Let's begin with a serine, the one in the Asp-Ser-Leu motif where acyl carrier proteins typically carry their phosphopantetheine arm. Our target is an acyl carrier protein from Actinomycetes, and that serine sits beside a strip of greasy helical surface bordered by acids. Our binder is a helical minibinder of 77 residues.

Here is the target: MSPSEILTHLTAILVRVAEVDSAAVTADKSFVEDLDVDSLVLVEAVVVAEDEFGVRISDDDMEHISTVGELVGHIERASSSAAGETGPAEAAGVGAGSAGQA

Here is the starting design: SPRRRRAYIRNRRYLFRIFRTMLRAVREGRVEDLEEALRAEIRQLAEEDPDFEVSEEELEELATAVADRLLEALARQ

Predicted structure:
Amino acid sequence: MSPSEILTHLTAILVRVAEVDSAAVTADKSFVEDLDVDSLVLVEAVVVAEDEFGVRISDDDMEHISTVGELVGHIERASSSAAGETGPAEAAGVGAGSAGQA
Amino acid sequence: SPRRRRAYIRNRRYLFRIFRTMLRAVREGRVEDLEEALRAEIRQLAEEDPDFEVSEEELEELATAVADRLLEALARQ
């Protein structure tokens, strides 16, 4: 699932859960500062996203999600880290690439 | 806002764990009294994690707030 497709689906979740304006939801927006979404509402939205995307977002990652784009990235990464589902190409790339990209 | 700004607002991972655990338990038919179950879950988390500190008053407020959001989420299913 592409980041664009994730953003589209996530926007629908945020409209439903947090009653945000769909036009306001872009990757650069902060949930708290820009969209006025409080922590409990954000938590609900993320739990709904876990279920609808079929992914798991760690408790520690939850602390680092401040913007819509960050959540999209965590969903994309979690989808890829469920890995056995998406295929072997990512396993080959991830193991070799991490240390070299700095 | 001068609303109830509690430890749970600053500690989203605990809210996330509590909400996720309870929503799934309710969906699976494992919960009879939602607020009582939430109080138990919050107490258990406070016993397990020394960084999660909650007074009895904060526990009651958190259980109520989470229950209200859970009930709204369940009504929208």

Every structure and outcome you'll meet is a computer prediction, with binding judged by a model's score for the interface and never measured.

At the start, the binder's first helix runs from that serine, S39, across the target's V43, V47 and M62, while its third helix meets the target's L40 and E44. A script picks substitutions, and we compare each trial with the best so far, the working design.

## Trial 1: positions 3 and 9

We start in the first helix, with R to Y at position 3 and I to P at position 9. R3 has no lasting contact, while I9 makes a backbone hydrogen bond with the target's S39.

The score is essentially unchanged. Neither new residue holds on to the target, so that hydrogen bond looks dispensable. We stay with the starting design.

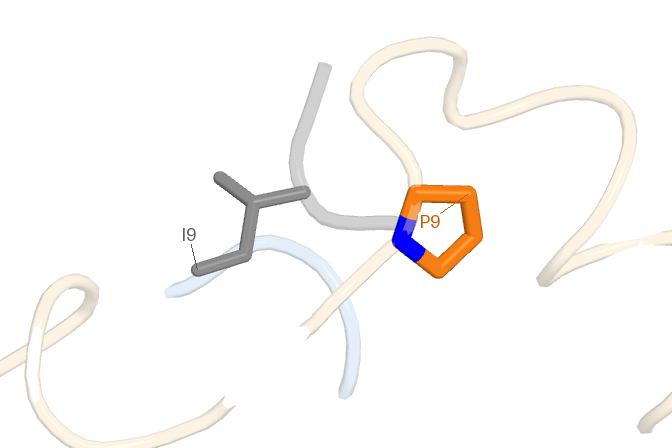
I to P at position 9, with the old binder overlaid on the new pose; close-ups show old side chains in gray, new ones in orange and target residues in blue, though none is near enough here. Only one of the repeated predictions is pictured each time, with dashes for its possible hydrogen bonds; the text follows the consensus of the predictions, so the two can differ.

## Trial 2: position 73

Now take A to R at position 73, in the third helix, where the alanine just grazes the target's E44.

The modelled interface deteriorates, and we drop the substitution. The arginine lies against the target's V48 and forms no salt bridge, so it may be bringing bulk and charge to a spot that rewards neither.

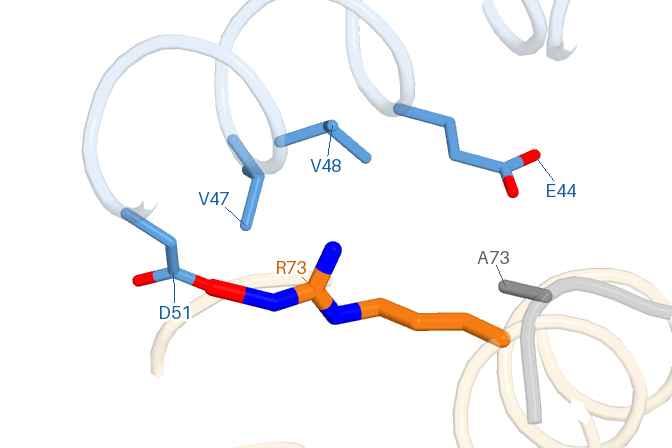
A to R at position 73, with the target's E44, V47, V48 and D51.

## Trial 3: positions 7, 51 and 73

Three substitutions come together: A to M at position 7, D to G at position 51, and A to S at position 73. The binder's A7, in the first helix, and D51, in a loop, make no steady contact; A73 brushes the target's E44.

This variant is superior by the score and becomes the working design. S73 now rests against E44, M7 and G51 stay clear of the target, and the binder's L15 loses its contact with S39. A snugger fit at 73 could help, as could shedding a negative charge near an acidic target, but we can't separate them.

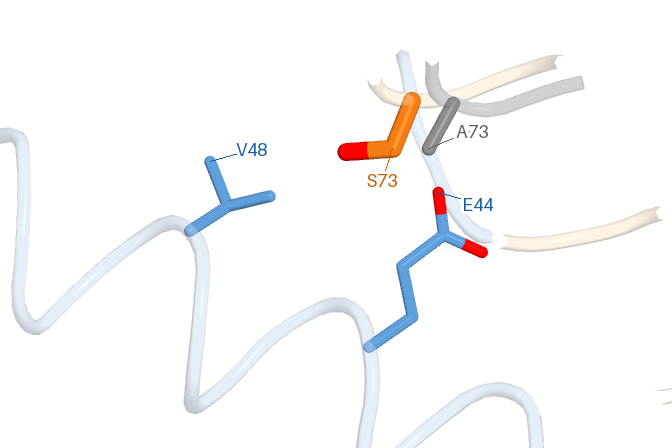
A to S at position 73, with the target's E44 and V48.

## Trial 4: positions 16, 66 and 73

Next come F to Q at position 16, V to I at position 66, and S to N at position 73. F16, in the first helix, spreads over the target's V43, V46, V47, E50, I57, D59 and M62. V66, in the third, touches L40, and S73 touches E44.

By the score the result is inferior, so we set it aside. Q16 keeps V43 and D59 and hydrogen-bonds to the backbone of I57; I66 still meets L40, and N73 hydrogen-bonds to E44. Meanwhile the binder's R12 loses M62, and its R20 loses a salt bridge to D59. The new hydrogen bonds apparently don't compensate, though no single substitution can be blamed.

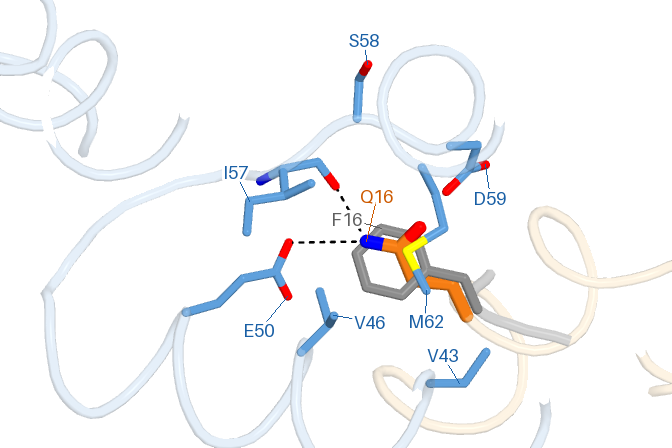
F to Q at position 16, with target residues including V43, I57, D59 and M62.

## Trial 5: positions 13, 17 and 69

Here we have R to K at position 13, R to K at position 17, and R to M at position 69. In the first helix, R13 lies against the target's D59 and E63, and R17 skims D59. From the third, R69 touches L40 and V41, hydrogen-bonds to the backbone of V17 and forms a salt bridge with E44.

The modelled interface deteriorates, and all three arginines stay. K13 keeps only E63, while K17 gains a salt bridge to D59. M69 touches L40 and E44 but cannot make either of arginine's polar bonds, a plausible cost among several changes.

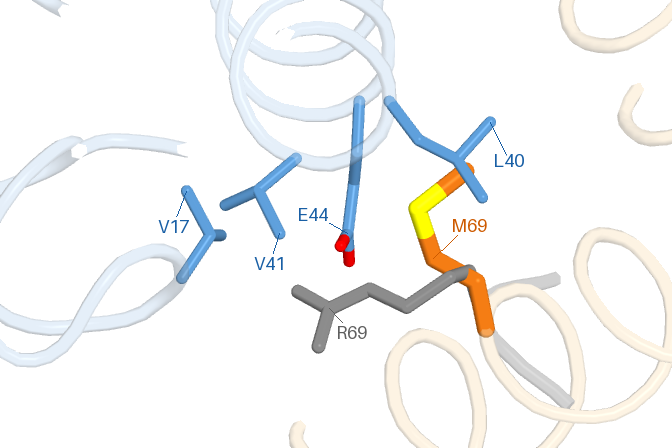
R to M at position 69, with the target's V17, L40, V41 and E44.

## Trial 6: position 66

Consider V to A at position 66, where the valine sits against the target's L40.

Alanine is inferior by the score, so we keep valine. A66 hardly reaches L40, and although the binder's L15 picks up V43, the likely story is lost hydrophobic cover for the target's leucine.

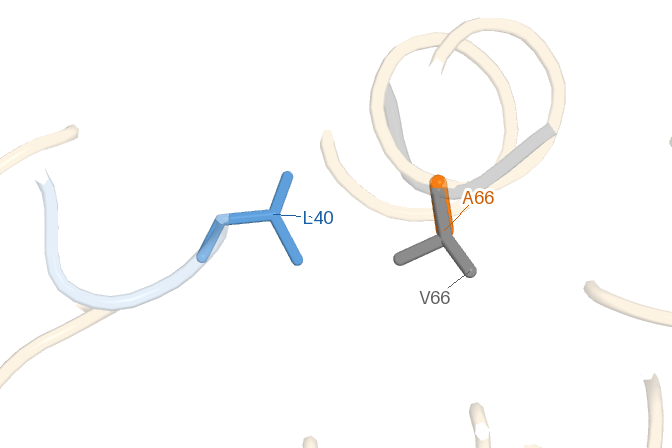
V to A at position 66, with the old binder overlaid on the new pose and the target's L40.

## Trial 7: positions 15 and 23

In the first helix we try L to I at position 15 and L to R at position 23. Both leucines make only glancing contact, L15 with the target's L40 and V43, and L23 with V47.

The modelled interface improves, and we carry both forward. I15 settles onto V43, R23 forms a salt bridge with the target's D51, and the binder's R20 gains contact with R56. Each new side chain seems suited to its surroundings, one greasy and one acidic, but they share the credit.

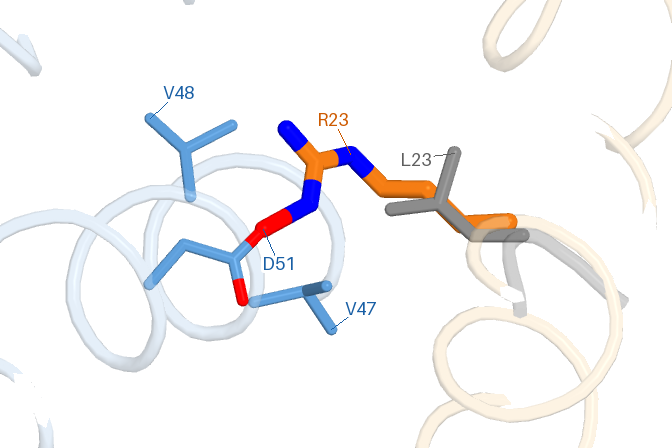
L to R at position 23, with the target's V47, V48 and D51.

## Trial 8: position 13

Now for R to P at position 13. In the working design, this arginine lies against the target's D59 and forms salt bridges with D60 and E63.

The score marks proline as inferior, and we discard it. P13 touches only E63, and the binder's F16 loses D59. The missing charge probably matters, and proline, lacking a backbone amide hydrogen, may also strain the helix.

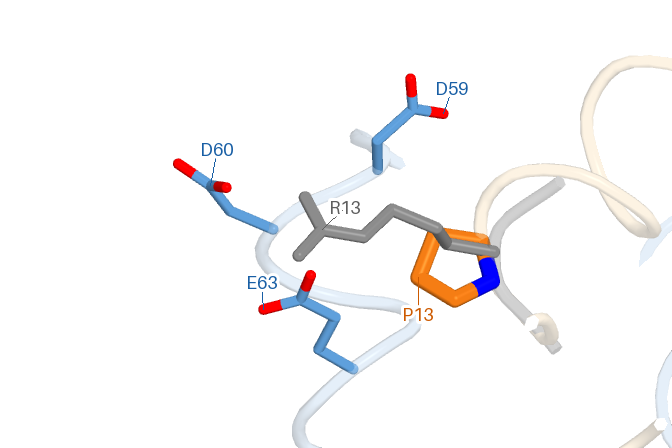
R to P at position 13, with the target's D59, D60 and E63.

## Trial 9: positions 13, 16 and 41

This trial combines R to P at position 13, F to S at position 16, and E to T at position 41. R13 pairs with the target's D60 and E63, F16 covers the patch from V43 to M62, and the binder's E41, in the second helix, has no steady contact.

The modelled interface deteriorates, so nothing is kept. P13 touches D59 and E63 without salt bridges, S16 reaches only M62, and T41 stays off the target. The binder's R12 gains V43 and F19 gains L40, while S73 loses E44. Since that proline is harmful alone, we can't conclude much about the serine.

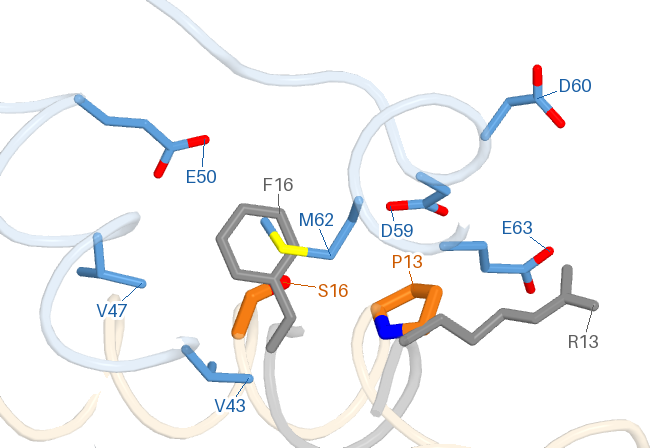
F to S at position 16 and R to P at position 13, with target residues including V43, D59, M62 and E63.

## Trial 10: position 17

Let's look at R to K at position 17 by itself. The arginine currently forms a salt bridge with the target's D59.

The score holds about level, and the working design stands. K17 only brushes D59, so this bridge seems to add little. That also points to position 13 or 69 as the trouble in trial 5.

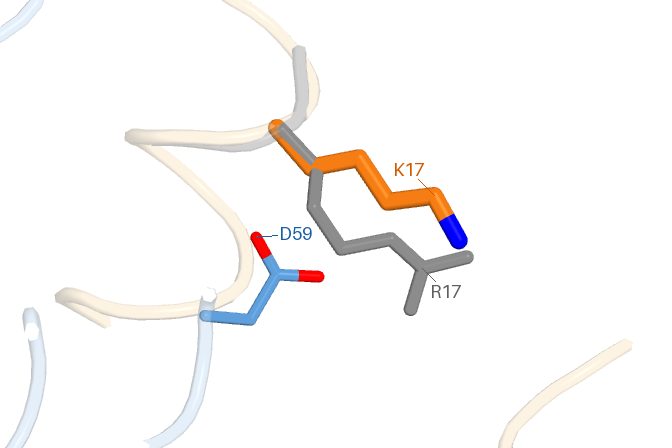
R to K at position 17, with the target's D59.

## Trial 11: positions 17, 20 and 76

Here are R to H at position 17, R to Q at position 20, and R to E at position 76. R17 pairs with the target's D59. R20, in the first helix, touches V47 and the like-charged R56, pairs with E50 and hydrogen-bonds to the backbone of I57. R76, in the third, touches the target's R16 and pairs with E44.

By the score there is little difference, and we keep the working design. H17 and Q20 have no steady contacts, and E76 lies near the like-charged E19 of the target. These contacts don't explain the tie. The binder adopts a different pose, though, so we can't assume those arginines are expendable in the original one.

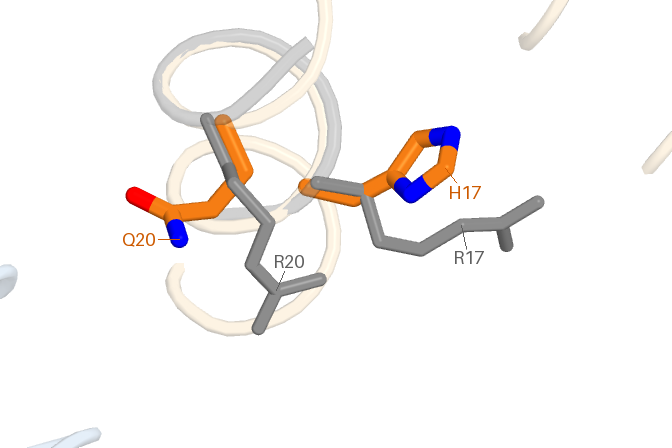
R to Q at position 20 and R to H at position 17, with the old binder overlaid on the new pose and no target residue near enough to draw.

## Trial 12: positions 13 and 20

Next is R to Q at position 13 with R to P at position 20. R13 forms salt bridges with the target's D60 and E63; R20 bonds to E50 and the backbone of I57.

This pair is far inferior by the score and is dropped. The model can't place the binder reliably, so we have no new contacts to read. Losing two charges while putting proline into the main binding helix is a likely cause.

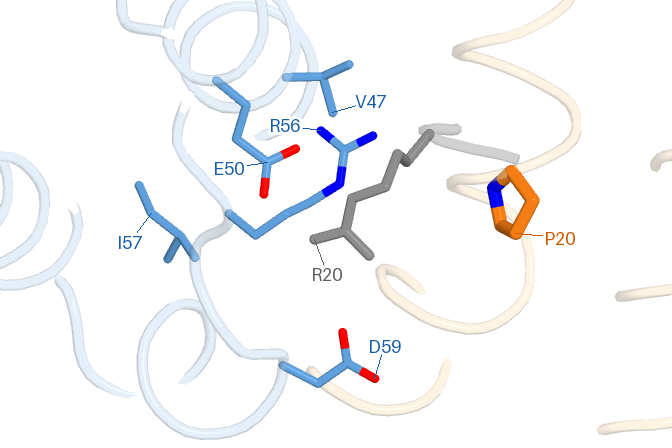
R to P at position 20, with the variant overlaid on the earlier pose and the target's V47, E50, R56, I57 and D59.

## Trial 13: position 16

Now we take F to A at position 16 alone. Recall that the ring touches the target's V43, V46, V47, E50, I57, D59 and M62.

The modelled interface improves, giving us a new working design. A16 touches only M62, but look at its neighbours: R12 gains the target's V43, and I15 and F19 both gain L40. In the third helix, S73 and R76 let go of E44.

Perhaps removing the ring lets the first helix seat itself better. Serine brought similar shifts in trial 9, where proline could have masked a benefit. Many contacts, then, need not mean a good fit.

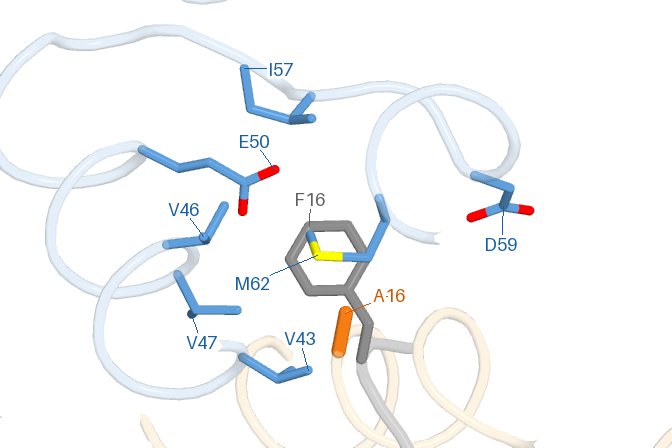
F to A at position 16, with target residues including V43, V47, I57 and M62.

## Trial 14: position 13

We turn to R to Y at position 13, where arginine now touches the target's D59 and forms a salt bridge with E63.

Tyrosine proves inferior by the score, and arginine stays. Y13 hydrogen-bonds to D59 and makes a backbone hydrogen bond with E63, but the salt bridge is gone, as is the one between the binder's R17 and D59. As with proline, a neutral residue seems a poor match for this acidic cluster.

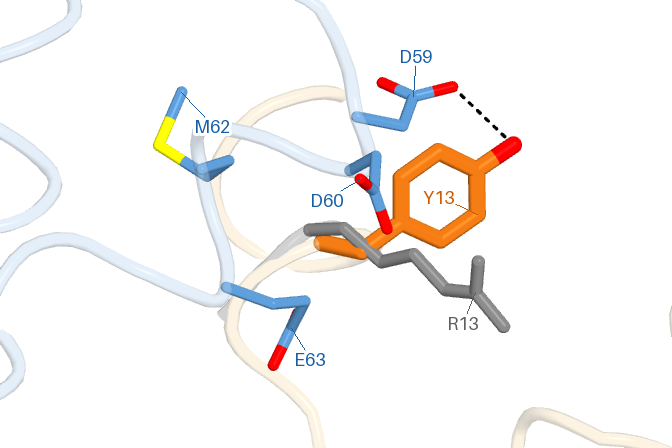
R to Y at position 13, with the target's D59, D60, M62 and E63.

## Trial 15: positions 13 and 20

With A16 in place, we revisit R to Q at position 13 and R to P at position 20. These arginines pair with the target's E63 and E50, respectively.

The modelled interface deteriorates sharply, and we reject the pair. Again no trustworthy pose emerges. The proline may be disrupting the helix, but we never see either substitution alone.

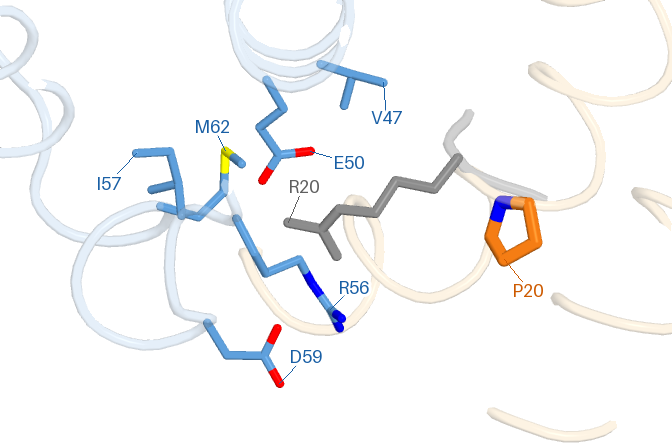
R to P at position 20, with the variant overlaid on the earlier pose and target residues including E50, R56 and I57.

## Trial 16: position 15

Consider I to K at position 15, where isoleucine nestles against the target's L40 and V43.

Lysine is inferior by a wide margin on the score, so isoleucine remains. K15 trades those contacts for a hydrogen bond to S39. The binder's Y8 also loses L40, R20 loses R56, and R23 loses V48. Even on an acidic target, a positive charge appears costly where the local surface is greasy.

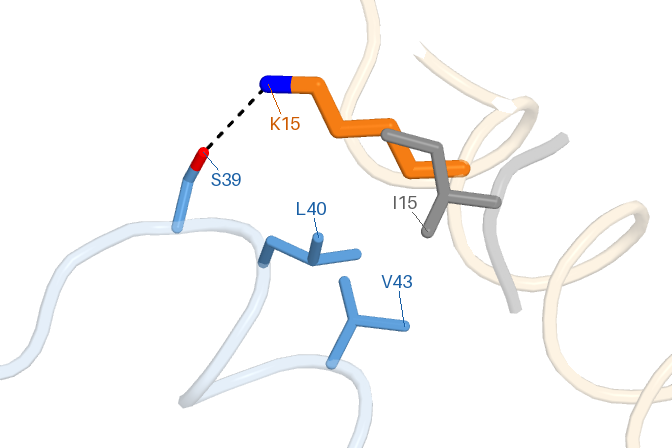
I to K at position 15, with the target's S39, L40 and V43.

## Trial 17: position 76

Near the binder's end we try R to H at position 76. The arginine now forms a salt bridge with the target's E19, in a loop.

The score scarcely moves, and we keep arginine. H76 has no lasting contact, and the binder's E72 comes near the like-charged E19. This peripheral bridge seems to count for little.

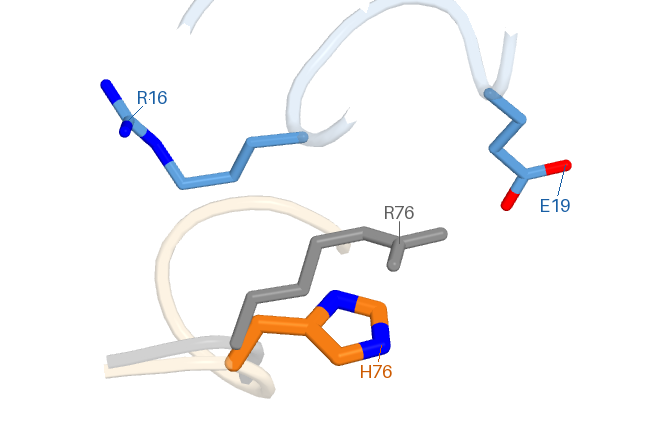
R to H at position 76, with the target's R16 and E19.

## What this target wants

Our best design overall comes from trial 13: SPRRRRMYIRNRRYIARIFRTMRRAVREGRVEDLEEALRAEIRQLAEEDPGFEVSEEELEELATAVADRLLESLARQ

It carries M7, G51 and S73 from trial 3, I15 and R23 from trial 7, and A16. It is far superior to the start by the score, and its interface is predicted with confidence.

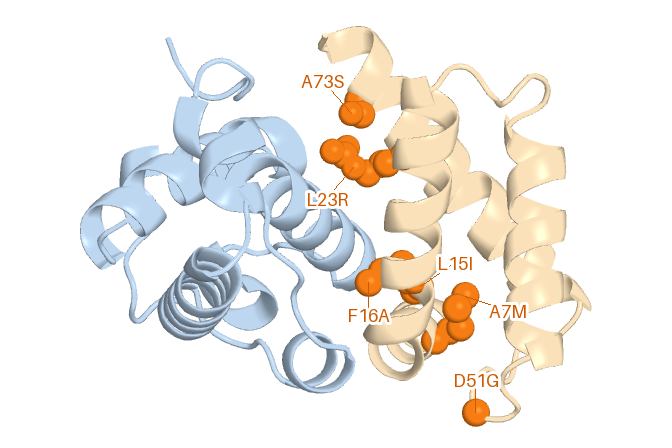
The final complex, with the target pale blue, the binder pale orange and side chains that differ from the start as orange spheres.

So what do the predictions favor? At the centre, they favor hydrophobic side chains, the binder's I15 and F19, over the target's L40 and V43, with a small alanine at 16 facing M62. Valine is preferred to alanine at 66, and serine is accommodated at 73.

Around that centre, they favor arginines facing the target's acids: R13 with E63, R20 with E50, R23 and R27 with D51, and R69 with E44, while R12 bonds to the backbone of M62 and I65. Of these, only R13 is tested alone. The salt bridges from 17 and 76 look optional.

The predictions argue against lysine at 15, arginine at 73, tyrosine or proline at 13 and, less certainly, proline at 20. They favor a binder that keeps its main helix intact, covers the greasy strip without crowding it, and saves its positive charges for the acidic rim.